# Designing a minibinder for a bacterial universal stress protein

The target is a bacterial universal stress protein.

Target sequence: MTWLQKNRVLVPIDFSEESFAALNPAREFVQDSSQLYVLHVLSHLHPAEPGVVWNTIDDETRKKHAQEALYERLKNSEYQGAHLGILVGDPSSKIIDYAQEINADLIVIPSHGRTGLSRFFLGSVAERVIRFAHCPVVVLRK

Starting minibinder: MKDKKNYILPYKDKIFIFHNEEEQKSVAESVPPEDIIYPSKEDIEELKKNPIFSEDSIEFLER

A model of the two together, with the target as the first chain:
């Protein structure tokens, strides 16, 4: 069995077209799209005004809308059958924890090309995931 | 748990990050060698600034 064949691949996305494009190289590691685990992490809402915080109610509604959007985006795609997850919190912490929860054997992190940065600039989320994840990581770059 | 070593292999549009040298070597032997991307001196210096990568991993990439 080669290292290039995996059973449970986690792909964090941020709803950008670039992040969804990461599903193509991630799919190369598995036999079937049901072995892909797509995750989006919503940030906590910031109080905009003193005295009012509705995080719990807003978070559940935000998760529902994100879940629906993710499903609609992928239901008629070549990635139909992928597991879809929405969490709320710090992106790197939730990615690390979710990877452990699903027993992922690979995390594929989408990466934006940034003008003026080395192709080896990974970003803080990726570096924290690499440092603390229980499984290997692949960072995509352009 | 002790600090783990991260082993890096740039290959086409992917940067592989392994937990051990055996995995790095295994994948490097499994892919077309012309597709492995050896970093420039500037990129090597940037990698060396990042403490998450082992010195051994970076030495593997120096040509």
């Amino acid at each position: 069995m080669t290292w290039l064949q995996k059973n449970r691949v986690l792909v964090p996305i941020d709803f950008s077209e670039e992040s969804f494009a990461a599903l193509n190289p991630a799919r190369e590691f598995v036999q079937d799209s049901s072995q892909l685990y797509v995750l989006h992490v919503l940030s906590h809402l910031h109080p905009a005004e003193p005295g009012v915080v509705w995080n719990t109610i807003d978070d559940e509604t935000r998760k529902k809308h994100a879940q629906e959007a993710l499903y609609e985006r992928l239901k008629n795609s070549e990635y139909q059958g992928a597991h879809l997850g929405i969490l709320v919190g710090d992106p790197s912490s939730k990615i690390i924890d979710y990877a452990q929860e699903i027993n992922a054997d690979l995390i594929v992190i989408p990466s934006h090309g940034r003008t003026g940065l080395s192709r080896f600039f990974l970003g803080s989320v990726a570096e924290r995931v690499i440092r603390f994840a229980h499984c290997p990581v692949v960072v995509l770059r352009k | 748990m002790k600090d783990k070593k991260n082993y890096i292999l740039p290959y086409k549009d992917k940067i592989f990050i392994f937990h051990n040298e055996e995995e790095q070597k295994s994948v490097a032997e499994s892919v077309p060698p012309e597709d492995i991307i050896y970093p420039s001196k500037e990129d090597i210096e940037e990698l060396k600034k990042n403490p998450i990568f082992s010195e051994d991993s970076i030495e593997f990439l120096e040509r």

All structures and binding outcomes here are computed predictions, with no experiment behind them.

## 1. I15L and F16L

Carrying I15L and F16L, the binder is predicted to bind like the starting design, which remains the reference. Both sit in its second strand. L15 keeps its backbone hydrogen bond to target V139 and adds nonpolar contact there. The smaller L16 retains target W3 and V138 but loses L4 and F29, so the ring seems dispensable.

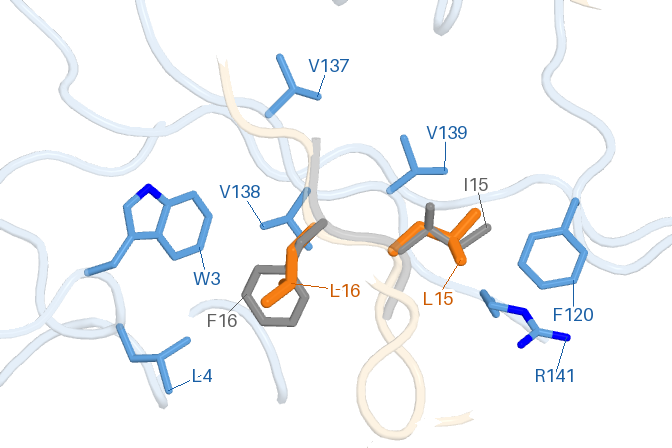
I15L and F16L near target W3, V138 and V139, with old side chains gray, new ones orange and target residues blue. These views use one predicted model apiece and draw its polar contacts as dashes; some don't hold up in repeat predictions, and the text doesn't count them.

## 2. F16L and D43E

I'd call F16L with D43E a predicted winner, and the pair enters the reference. L16 behaves as before. In the binder's second helix, E43 trades a hydrogen bond to target S118 for a salt bridge with R119, while binder I37 and Y38 gain backbone hydrogen bonds to that arginine. Glutamate's longer reach plausibly helps, though it is never tested alone.

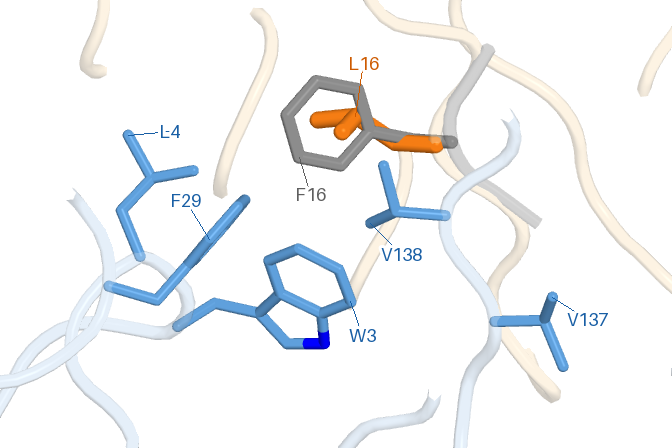
F16L beside target W3, L4, F29 and V138.

## 3. I17Y and K49N

The I17Y, K49N variant is predicted to be less able to bind and is dropped. Second-strand Y17 adds target L122 and V139 to its I130 and V137 contacts, but binder K4 and H19 lose hydrogen bonds to the target backbone. The bulky ring may displace its neighbors. Helical position 49 has no lasting target contact in either form.

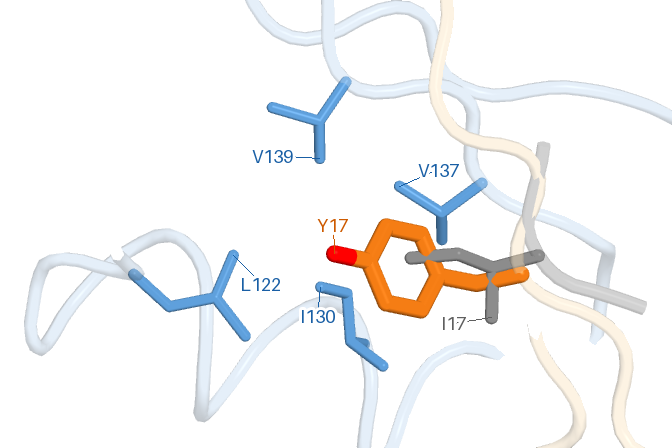
I17Y among target L122, I130, V137 and V139.

## 4. D13M and L47V

Computed against the reference, D13M with L47V is strongly negative for binding. In the loop before the binder's second strand, M13 keeps the backbone hydrogen bond to target R141 and lies against R141 and K142. Helical V47 still touches target F120, but binder I8 no longer does. Losing an acid beside basic residues may hurt, as may shortening the leucine.

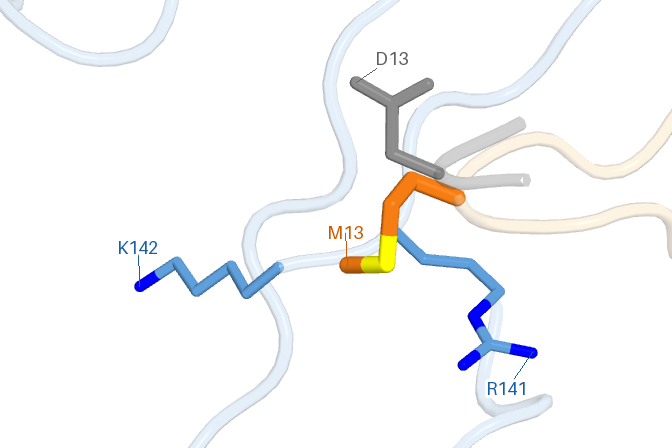
D13M beside target R141 and K142.

## 5. F18Y and F53L

Carrying F18Y and F53L, the binder is expected to bind worse than the reference. At the end of its second strand, Y18 leaves target W3 for P136, while loop residue L53 loses target L122. The added hydroxyl may suit the W3 surface poorly, but either substitution could be responsible.

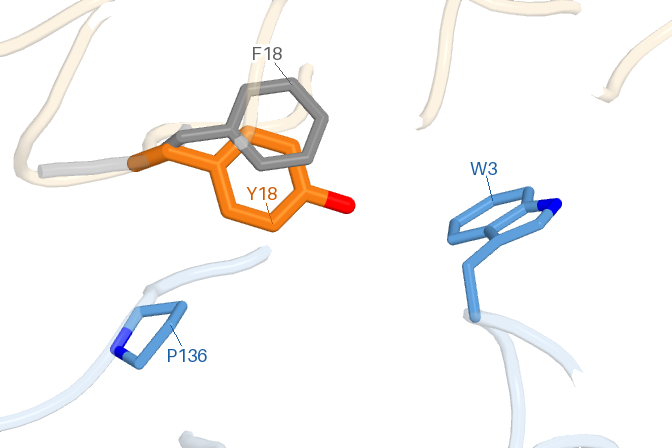
F18Y with target W3 and P136.

## 6. D13P and E46D

I'd call D13P with E46D a heavy loser in predicted binding. No reliable placement emerges, so the new contacts are unknown. Proline restricts the backbone where binder D13 bonds to target R141, and aspartate shortens the helical side chain that hydrogen-bonds to target S118. Either could be disruptive.

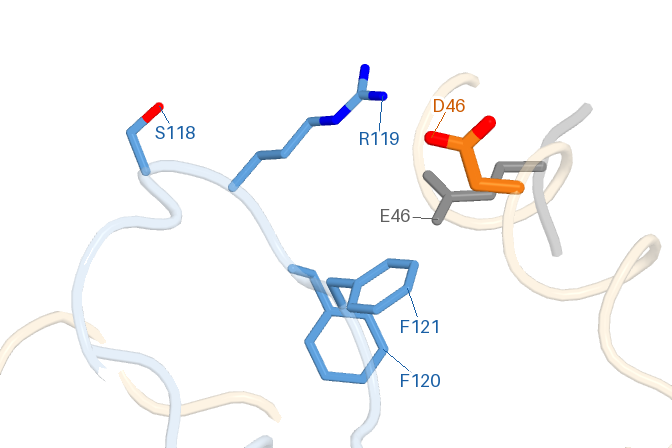
E46D near target S118, R119 and F120.

## 7. D3P and N6K

The D3P, N6K variant is predicted to be better able to bind and becomes the reference. Both lie in the binder's opening loop. D3 had no persistent partner, whereas P3 rests against target R131 and F132; K6 adds R131 to the existing I130 contact. Proline's ring and lysine's long aliphatic stem may cover this helix well enough to offset the hydrogen bonds that binder K4 loses.

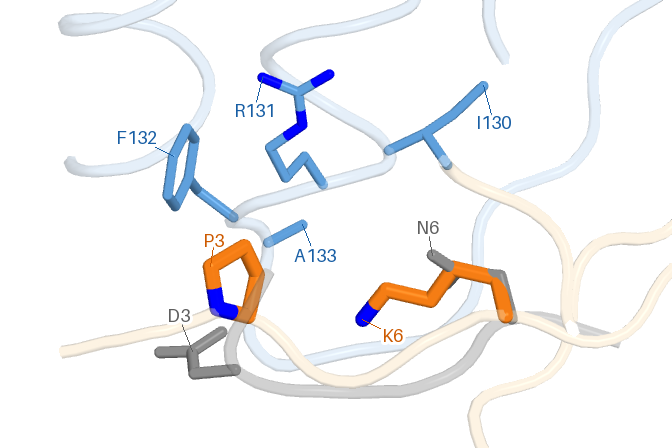
D3P and N6K beside target I130, R131 and F132.

## 8. K6Y and P32W

Computed against the new reference, K6Y with P32W is sharply negative for binding. Y6 keeps target I130 but loses R131, and binder P3 leaves R131 and F132. Loop position 32 stays off the target. A rigid ring at 6 may undo the opening loop's fit, though W32 could act indirectly.

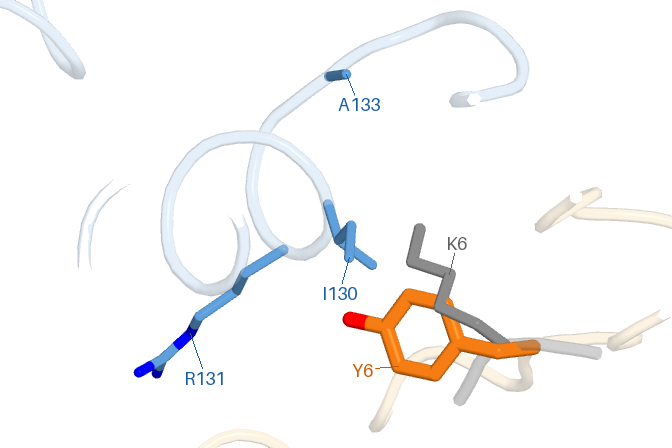
K6Y near target I130, R131 and A133.

## 9. H19Y and L47V

Carrying H19Y and L47V, the binder is predicted to bind far worse. Loop residue Y19 extends its hydrogen bonding from the backbone of target C135 to A133 and H134, and V47 still meets target F120. Binder E23 loses its hydrogen bond to target W3, but the contacts hardly explain so large a decline. L47V, shared with round 4, is a suspect.

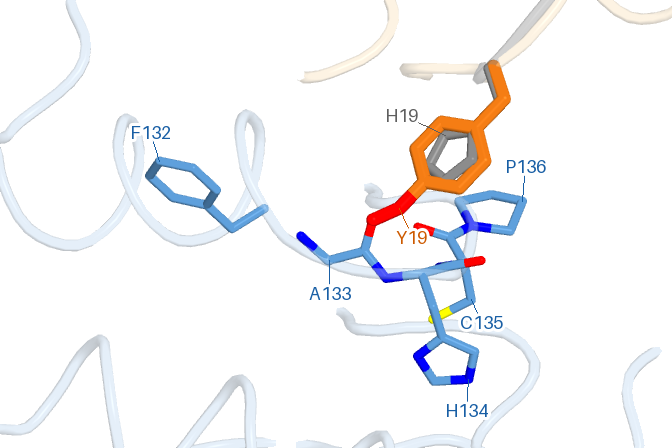
H19Y beside target A133, H134 and C135.

## 10. K6L and L16F

I'd call K6L with L16F a loser by a wide predicted margin. F16 regains target L4 and F29, but L6 only grazes target I130 and loses R131, while binder P3 loses F132. Since restoring F16 roughly reverses a change tolerated in round 1, losing lysine's reach seems the likelier cause.

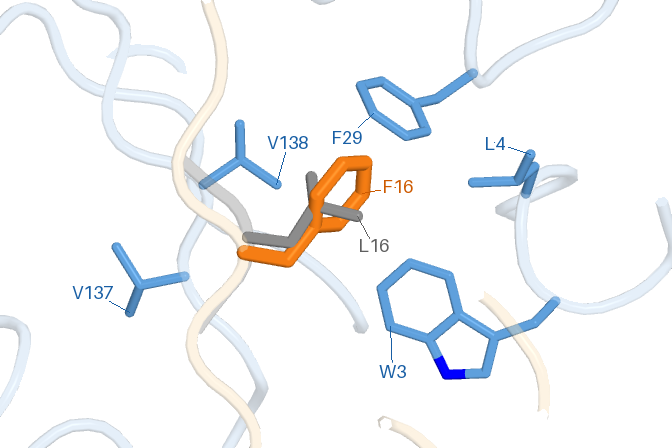
L16F among target W3, L4, F29 and V138.

## 11. P10F and D13M

The P10F, D13M variant is expected to be much less able to bind. First-strand F10 touches target F120 as proline did, and M13 again lies against target R141 and K142. However, binder P3 and I8 lose their target contacts. D13M's second poor showing hints that aspartate matters, although replacing proline could also reshape the strand.

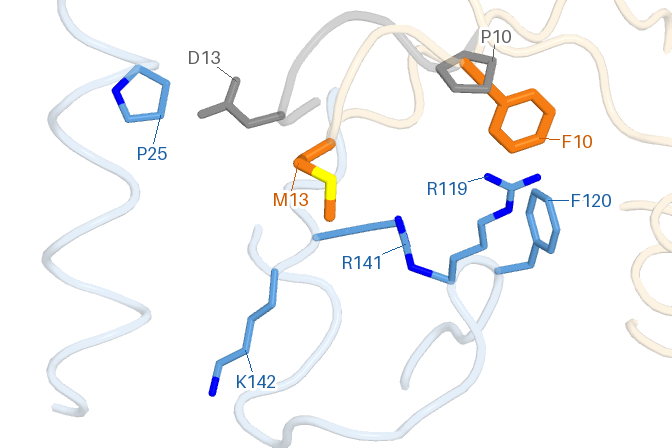
P10F and D13M with target F120, R141 and K142.

## 12. I15L and I37K

Computed against the reference, I15L with I37K is flat for binding and is not kept. L15 holds target F120 and adds contact with V139 and R141. Loop residue K37 stops nestling against target R119 but preserves the backbone hydrogen bond. Both sites may be tolerant because their hydrogen bonds use the main chain.

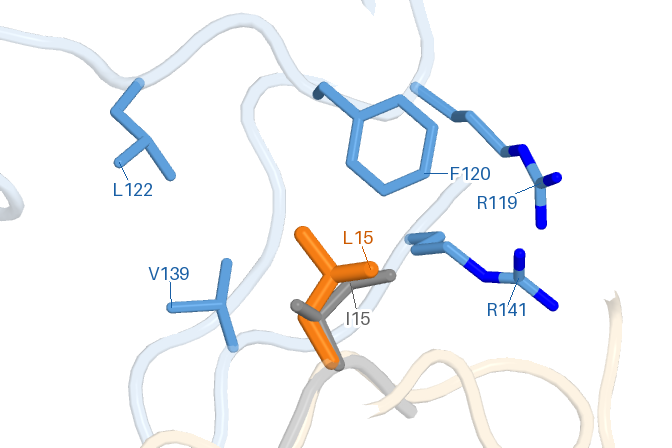
I15L beside target F120, V139 and R141.

## 13. D13W and F18H

Carrying D13W and F18H, the binder is predicted to bind far worse, and its position on the target is uncertain. Tryptophan replaces the small acid beside target R141, and histidine puts a more polar ring where phenylalanine met target W3. Either mismatch could contribute.

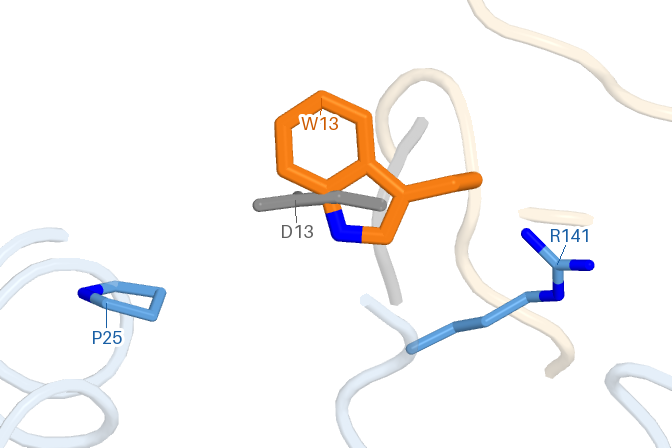
D13W near target P25 and R141, with the variant laid onto the earlier design's pose.

## 14. I52M and F53I

I'd call I52M with F53I a major loser for modelled binding. In this binder loop, M52 adds target F121 and I130 to E127 and R131, while I53 moves from target L122 to F121. Binder I8 and P10 both lose target F120, suggesting that the new contacts rearrange the target's loop unfavorably.

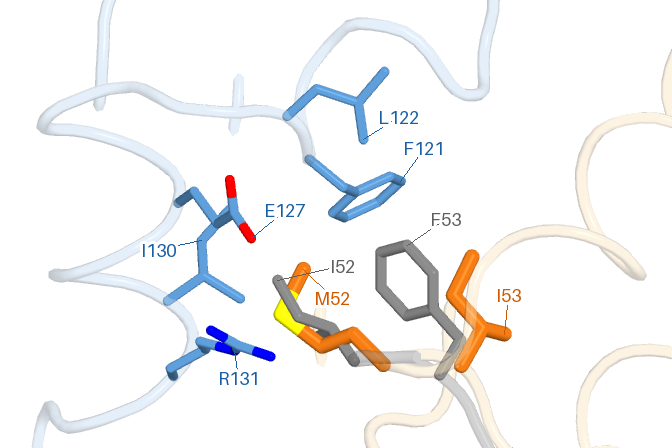
I52M and F53I among target F121, L122, E127, I130 and R131.

## 15. F18M and F53Y

The F18M, F53Y variant is predicted to be about as able to bind as the reference, which stays. M18 preserves contact with target W3, so a nonpolar side chain appears sufficient. Y53 only brushes target L122, and binder D13 loses its backbone hydrogen bond to target R141, suggesting that neither contact is essential.

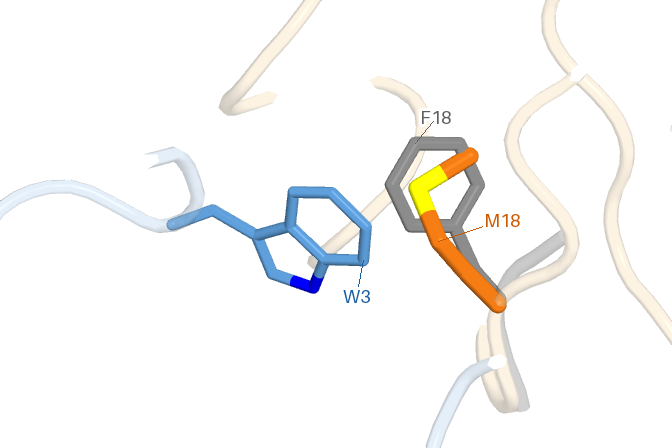
F18M against target W3.

## 16. I8S and D13Y

Computed against the reference, I8S with D13Y is strongly negative for binding, and no dependable arrangement is found. Serine removes the first-strand hydrophobic side chain that met target F120, while tyrosine removes the acid near target R141. Their effects cannot be separated.

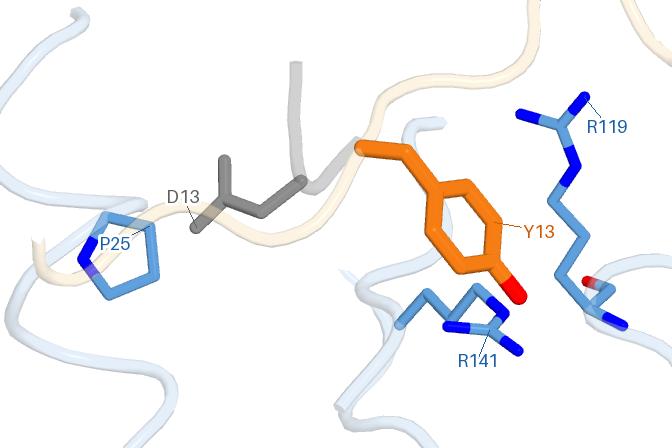
D13Y near target P25, R119 and R141, with the variant laid onto the earlier design's pose.

## What the target favors

The best design is that of round 7, carrying D3P, N6K, F16L and D43E. It is predicted to bind far better than the start, with a confidently modelled interface.

Final sequence: MKPKKKYILPYKDKILIFHNEEEQKSVAESVPPEDIIYPSKEEIEELKKNPIFSEDSIEFLER

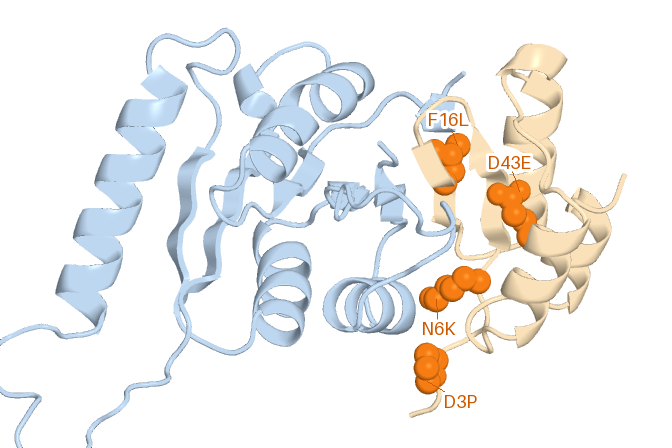
The final complex, with the target pale blue, the binder pale orange and side chains that differ from the start as orange spheres.

The predictions favor a binder strand paired with the target's, through backbone hydrogen bonds from binder 15 and 17 to target V139 and V137. Its side chains are mostly nonpolar: isoleucine or leucine at 15, leucine at 16, isoleucine at 17, and phenylalanine or methionine at 18 against target W3. Binder K14 adds a salt bridge to target E28.

Around this strand, the models favor enclosing target F120 with binder I8, P10, I15, P39 and L47, pairing binder E43 with target R119, and laying binder P3 and K6 against target I130 to F132.

Keep aspartate at binder 13, since every replacement tried comes with a large predicted loss, though always alongside another substitution. With the same caveat, the predictions disfavor shortening L47, replacing K6, putting tyrosine at 17 or 19, and placing polar rings at 18. Extra contacts at one site often come with losses at another, so judge each substitution across the whole interface.